# Shaping a nanobody against riboflavin kinase

The target is riboflavin kinase from Candidatus Thermoplasmatota, and the binder is a nanobody, a single antibody domain with three variable loops, CDR1 to CDR3.

Target sequence: MILEGVVVSGLGRGGHFLSIPHYRRLLSEITGFEPYPGTLNVLVGRDRALSAVLRGLRIPEAVVDGRTYGGAWLAPVEIVGNPEIPAWAILPDRSAHPDQLEIISDRNLRRALGLRDGDRILLRVKSI

Starting design: EVQLVESGGGLVQAGGSLRLSCVASGIDISKAAMAWYRQPPGNERDWVATIARSTELYADSVKGRFTVSRDNAKNTLYLQMNSLEPEDTATYYCWDFKPTIWGQGTLVTVSS

Predicted starting complex, target first:
Amino acid sequence: MILEGVVVSGLGRGGHFLSIPHYRRLLSEITGFEPYPGTLNVLVGRDRALSAVLRGLRIPEAVVDGRTYGGAWLAPVEIVGNPEIPAWAILPDRSAHPDQLEIISDRNLRRALGLRDGDRILLRVKSI
Amino acid sequence: EVQLVESGGGLVQAGGSLRLSCVASGIDISKAAMAWYRQPPGNERDWVATIARSTELYADSVKGRFTVSRDNAKNTLYLQMNSLEPEDTATYYCWDFKPTIWGQGTLVTVSS
């Protein structure tokens, strides 16, 4: 499945899972890389966001230090044109923006790819 | 080169059990996250279960019925499938979340 999306701002709260040690450790084990503590937010549309991760894997809801954190769906993706950069798409259960995917990597994707808000990006959902 | 070879599939009646195996070479499964995926006839591959170093994750549709495990000495991943339903009919694949060629998989057919 190939997705075209538009780079958007994450309201400064992107990557919240990545700052929580429990989720960082779990994501590190799943992805095989140490996640950069930030996300690239990509507007793809609600139906496309769901379709991209619906057949992926799930991280369940958890209570960490007395706080409840919602679950998420995850799928591995390839950044078209940059297949060497590892990436995963995340769709949080309680996203304020269900039409967006949060992309994680081992590096800051905005800097690595020279991306700004409004730029287009192509993503290939792996294994599907 | 990584190779993943699935086996243990077959025809089974609803309510039955099967244990699938995935023998790996070219990767040390004790140091990697490993998963089972399944492809129902005429459909796309779906995630079934993941085993990471200290964590097991399951799709809602199989939770409580399926158990993923591994034998590090044999470099082998397992999927124990209990209380099988016709909806579990699929070709089952193991995967290491990296760009690898999907193998042939192992076919599980659950009859009503």

The starting design has no well-defined position on the target. None of these binders has been made or tested; all structures and binding effects are predictions. Each design is compared with the template, meaning the best design so far. Residues are numbered sequentially along each chain, not by an antibody scheme.

## The binder's CDR2 and CDR3 loops

Does S54N/T55S, in the binder's CDR2, sacrifice binding strength?

Prediction: Yes, strength is sacrificed. Asparagine replaces a hydroxyl with a larger amide, while serine lacks threonine's methyl group. Neither design has a dependable pose, so contacts cannot explain the loss.

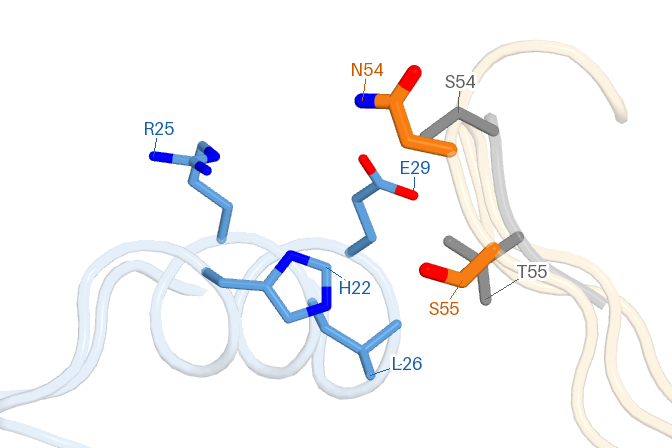
S54N/T55S with target H22, R25, L26 and E29; old side chains are gray, new ones orange and target residues blue. Each close-up shows one of several predicted models, with close polar atoms joined by dashes; the text goes by what most predictions agree on, which may be fewer bonds.

If we make R53K/T55G in the same loop, do we lose affinity?

Prediction: Yes, affinity falls. Lysine keeps the positive charge but offers fewer hydrogen-bonding options, and glycine frees the backbone. Either could matter, and the pose remains uncertain.

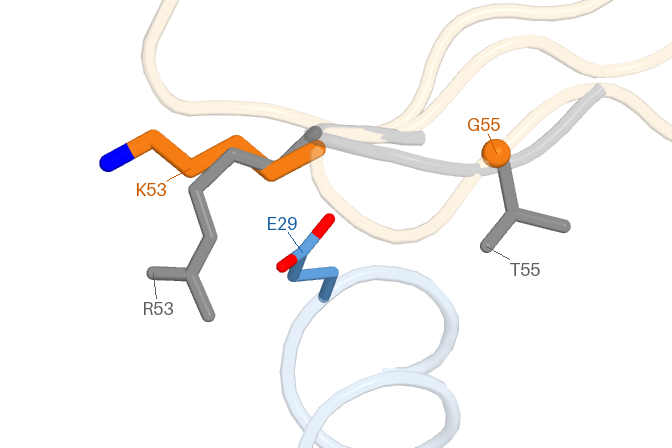
R53K/T55G with target E29, the old binder laid onto the new pose.

How does binding shift, if at all, with W95Y in CDR3?

Prediction: It shifts downward. Tyrosine has a smaller aromatic face than tryptophan and may bury less surface, though there are no reliable contacts to confirm this.

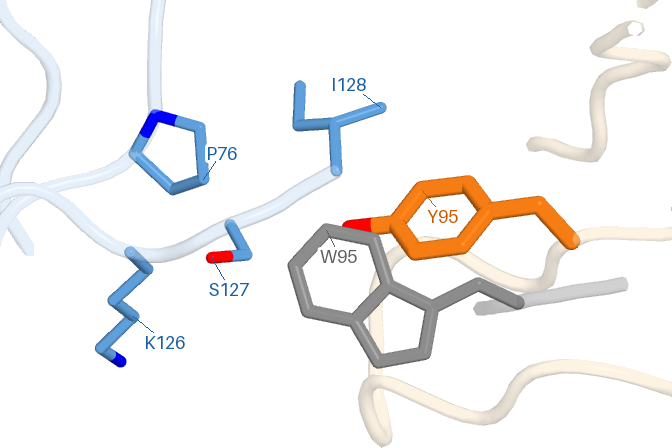
W95Y with target P76, K126, S127 and I128.

Does the binder change L57F/F97M leave the target bound more firmly than the template does?

Prediction: No, less firmly. CDR2 gains an aromatic ring while CDR3 trades one for a flexible chain. With both changed together and no settled pose, the cause stays open.

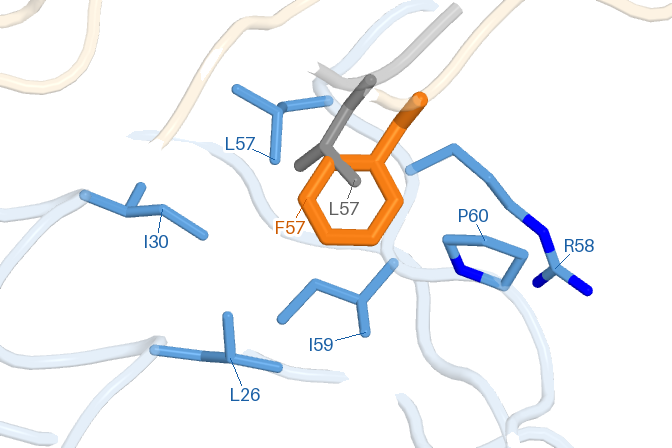
Binder L57F with target L26, I30 and L57 through P60.

Does W95N/F97W strengthen or weaken the complex?

Prediction: It weakens it. One large aromatic in CDR3 becomes small and polar, and another grows. The binder's placement is again too uncertain to show why this hurts.

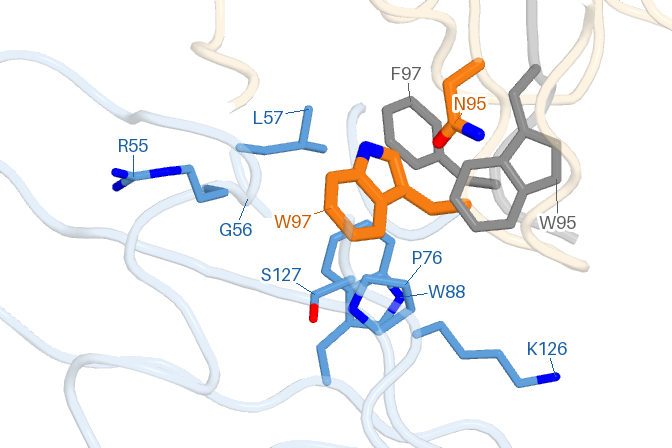
W95N/F97W with target residues including L57, P76, W88 and K126.

Does S54Y/T55G, back in CDR2, cost binding strength?

Prediction: Yes, strength is lost. A bulky ring now sits beside a flexible glycine, with no trustworthy contacts to interpret. The starting design remains the template.

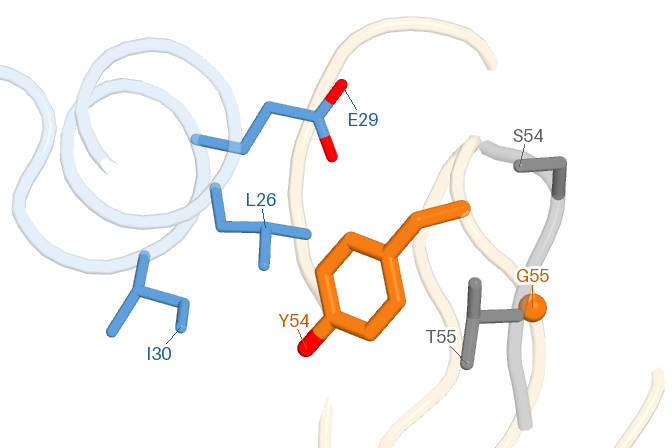
S54Y/T55G with target L26, E29 and I30, the old binder laid onto the new pose.

If we make S54K alone, do we lose affinity?

Prediction: No, we gain it. The binder now takes a defined pose, with its K54 just grazing E29 on a target helix. Attraction between lysine and glutamate may help, although so light a contact hardly explains the whole gain. S54K is carried forward.

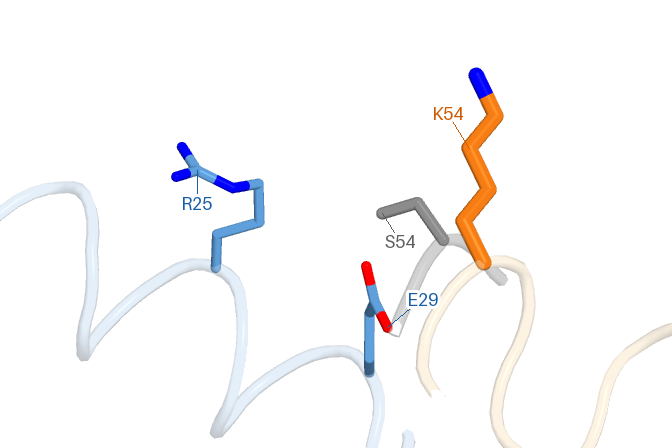
S54K with target R25 and E29.

Which way, if either, does binding move with F97I in CDR3?

Prediction: It moves downward. In the template, binder F97 rests against target P76 and W88, two rings well suited to a flat aromatic partner. With isoleucine the pose becomes uncertain, suggesting that a shorter, branched side chain cannot cover the same patch.

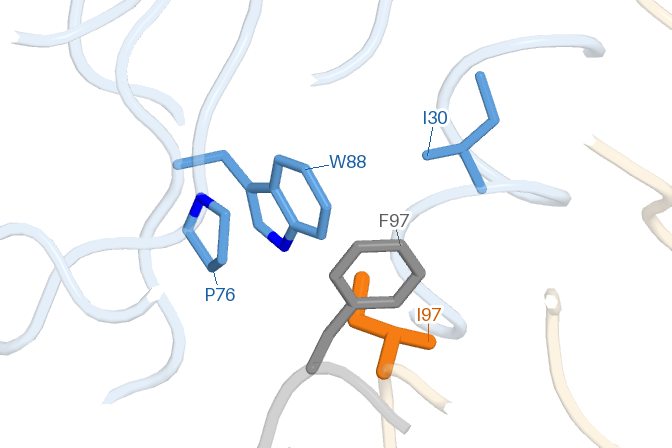
F97I with target I30, P76 and W88.

## CDR2 and the target helix

Is the target held more firmly after T50N/R53G?

Prediction: No, far less firmly. In the template, binder T50 lies against target L57 and binder R53 brushes target E29; the new design has no clear placement. An amide may suit the leucine poorly, and glycine removes a positive charge near the glutamate, but the two effects cannot be separated.

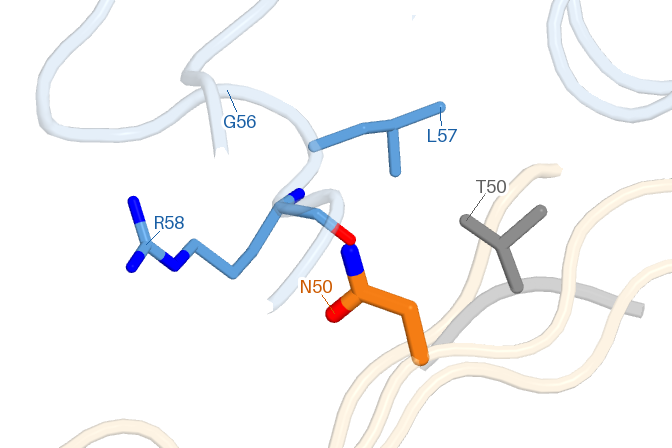
T50N with target G56, L57 and R58.

Does K54T make the complex stronger or weaker?

Prediction: Stronger. Where lysine only grazed target E29, binder T54 packs against it and hydrogen-bonds to it through both side chain and backbone. Binder T55 gives up its own hydrogen bond to that glutamate. A short hydroxyl-bearing residue apparently serves better here than a long, mobile charge, and T54 enters the template.

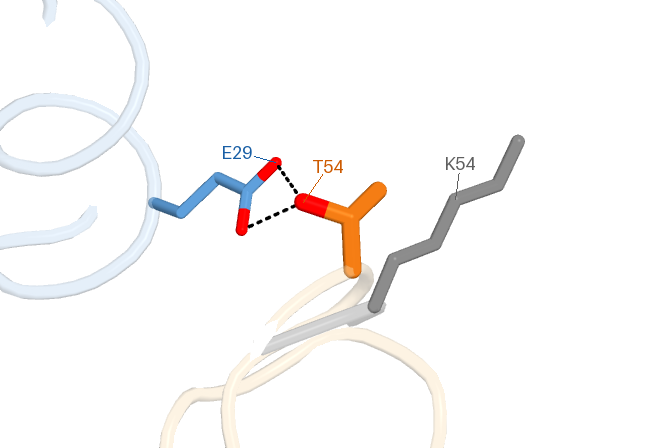
K54T with target E29.

Do we give up binding strength with T55I/E56I?

Prediction: No, strength improves. Binder T55 packs only against target L26, whereas I55 reaches L26, E29 and I30, covering more of the helix's nonpolar surface. Binder position 56 makes no lasting contact before or after. The wider packing is a plausible cause, but removing a negative charge could also contribute. Both changes are carried forward.

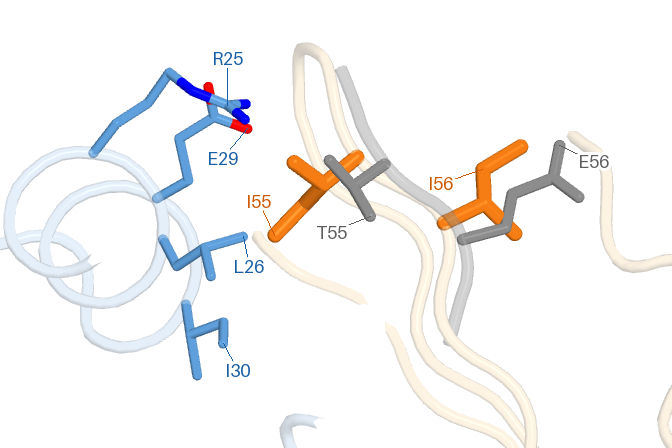
T55I/E56I with target R25, L26, E29 and I30.

## CDR3 and the target's strands and loops

If we make R53P/T100Q, one change in CDR2 and one in CDR3, does affinity suffer?

Prediction: Yes, it falls sharply. In the current template, binder R53 forms a salt bridge and a backbone hydrogen bond with target E29. Proline has neither a charge nor a backbone NH, and merely rests against the glutamate. Binder Q100 touches target K126 as threonine did, but binder K98 loses its backbone hydrogen bond to that lysine. Proline is the likelier culprit, though this design does not isolate it.

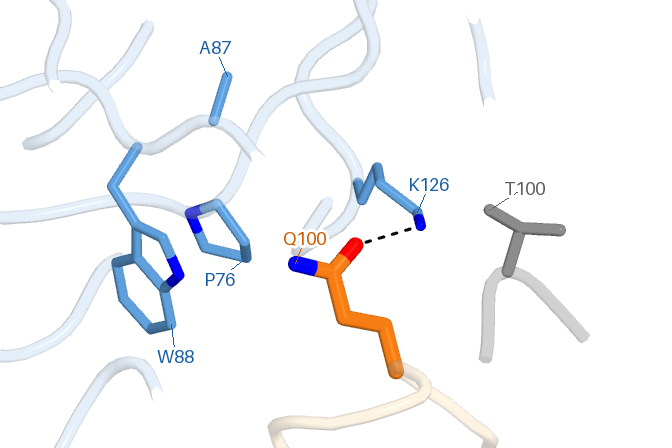
T100Q with target P76, A87, W88 and K126, the old binder laid onto the new pose.

How does binding shift, if at all, when F97I is made on the current template?

Prediction: It shifts far downward. Binder F97 contacts target L57, P76 and W88, and its backbone hydrogen-bonds to target K126. Isoleucine keeps only L57 and W88.

The effects spread into the framework. Binder W47 loses its backbone hydrogen bond with target R55 and its packing against G56, while binder Y37 moves from target S127 to G56 and L57. The binder's own L57 newly touches target P60. The whole nanobody appears to settle differently, and the new contacts do not compensate.

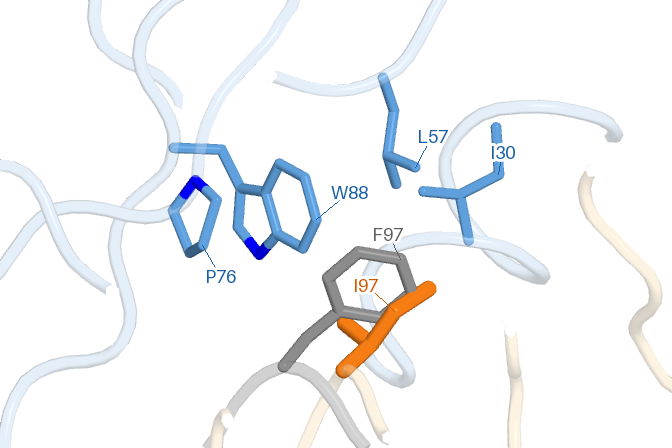
F97I with target I30, L57, P76 and W88.

Does F97W give a firmer hold on the target than the template has?

Prediction: No, a less firm one. Tryptophan keeps target P76 and W88 and adds packing against T31 and a hydrogen bond to its backbone, but loses target L57 and the bond to K126. Binder Y37, W47 and W95 also lose contacts with target S127, R55 and K126, respectively. Taken with the isoleucine results, this suggests that the site favors an aromatic ring of phenylalanine's size.

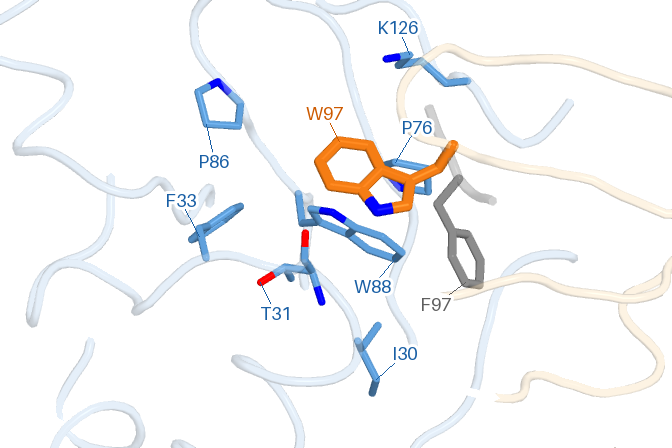
F97W with target residues including T31, P76, W88 and K126.

## Around target E29

Does R53F strengthen or weaken the complex?

Prediction: It weakens it greatly. Phenylalanine leans on target E29 without arginine's salt bridge or backbone hydrogen bond. Packing also disappears between binder T54 and target E29, binder I55 and target I30, and binder F97 and target P76. This single change supports the inference that arginine's polar grip helps position the binder.

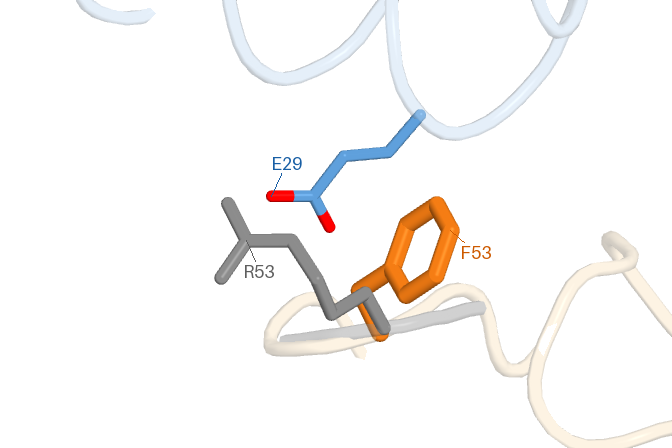
R53F with target E29.

Does A52G sacrifice binding strength?

Prediction: No, strength is roughly preserved. Binder A52 packs against target E29, which glycine scarcely reaches. Binder T54 and F97 lose their packing against target E29 and P76, respectively, while binder D46 gains packing against target R55. These differences may offset one another. Without a clear gain, the template keeps alanine.

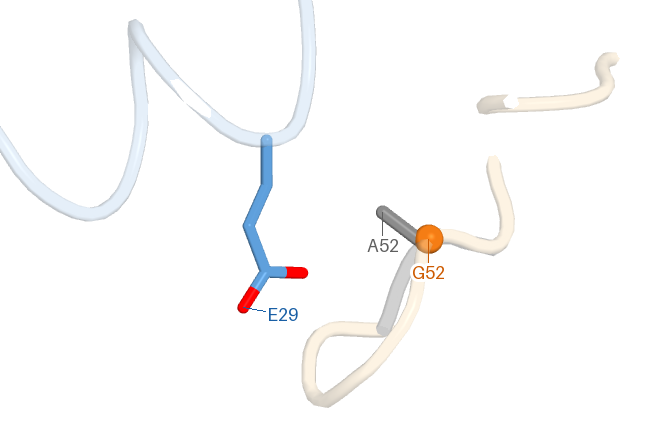
A52G with target E29.

If we make I55D, do we lose affinity?

Prediction: Yes, affinity falls steeply. Binder I55 lies against target L26, E29 and I30, and with aspartate no reliable pose remains. A carboxylate would probably be costly to bury against two nonpolar side chains, and the glutamate would be expected to repel it.

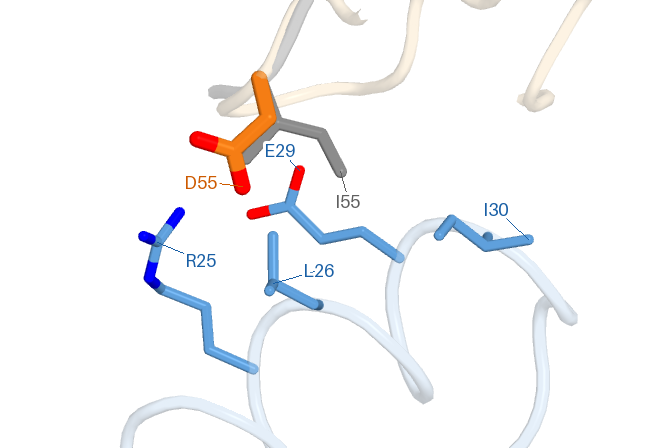
I55D laid onto the template's pose, with target R25, L26, E29 and I30.

What happens to binding with T54H?

Prediction: It shifts far downward. In the template, binder T54 hydrogen-bonds to target R25 and E29 and packs against the latter. With histidine the binder's position becomes uncertain. Length alone is an unlikely explanation, since lysine improved on serine earlier; perhaps a rigid ring can neither reproduce threonine's bonds nor bend out of the way.

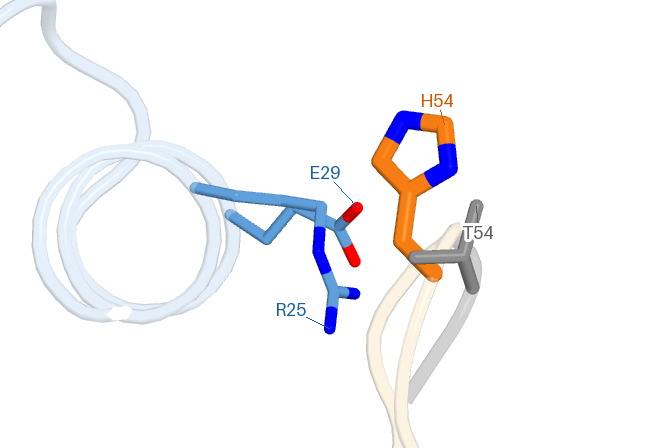
T54H laid onto the template's pose, with target R25 and E29.

## The whole interface

The best design overall is the starting sequence with S54T/T55I/E56I. It is predicted to bind far better than the start, and its interface is modelled with confidence.

Final design: EVQLVESGGGLVQAGGSLRLSCVASGIDISKAAMAWYRQPPGNERDWVATIARTIILYADSVKGRFTVSRDNAKNTLYLQMNSLEPEDTATYYCWDFKPTIWGQGTLVTVSS

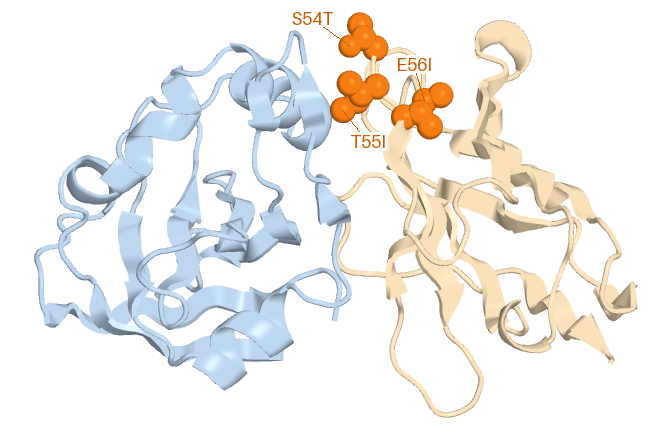
The final complex, with the target pale blue, the binder pale orange and side chains that differ from the start as orange spheres.

At the target helix, the predictions favor a CDR2 that combines polar contacts with nonpolar cover. Binder position 53 does best with arginine, which pairs with target E29. Position 54 prefers threonine, whose hydroxyl reaches target R25 and E29, and position 55 suits a hydrophobic isoleucine against target L26 and I30. Binder I56 has no demonstrated role of its own, and position 52 accepts alanine or glycine.

In CDR3, the predictions favor phenylalanine at 97, spanning target L57, P76 and W88. Binder W95 lies against target P76, K126 and S127, while the backbones of binder F97 and K98 hydrogen-bond to target K126.

Other modelled contacts surround these, though none is probed by a single change. Binder A33 meets target I30, binder T50 meets target L57, and binder T100 meets target K126. In the framework, E44 and D46 form salt bridges with target R55, W47 runs along target R55 through R58, and Y37 and W102 touch target S127.

The predictions argue against removing the binder's positive charge at 53, placing a bulky ring at 54 or an acid at 55, shrinking W95, or replacing F97 with either a branched side chain or a larger ring.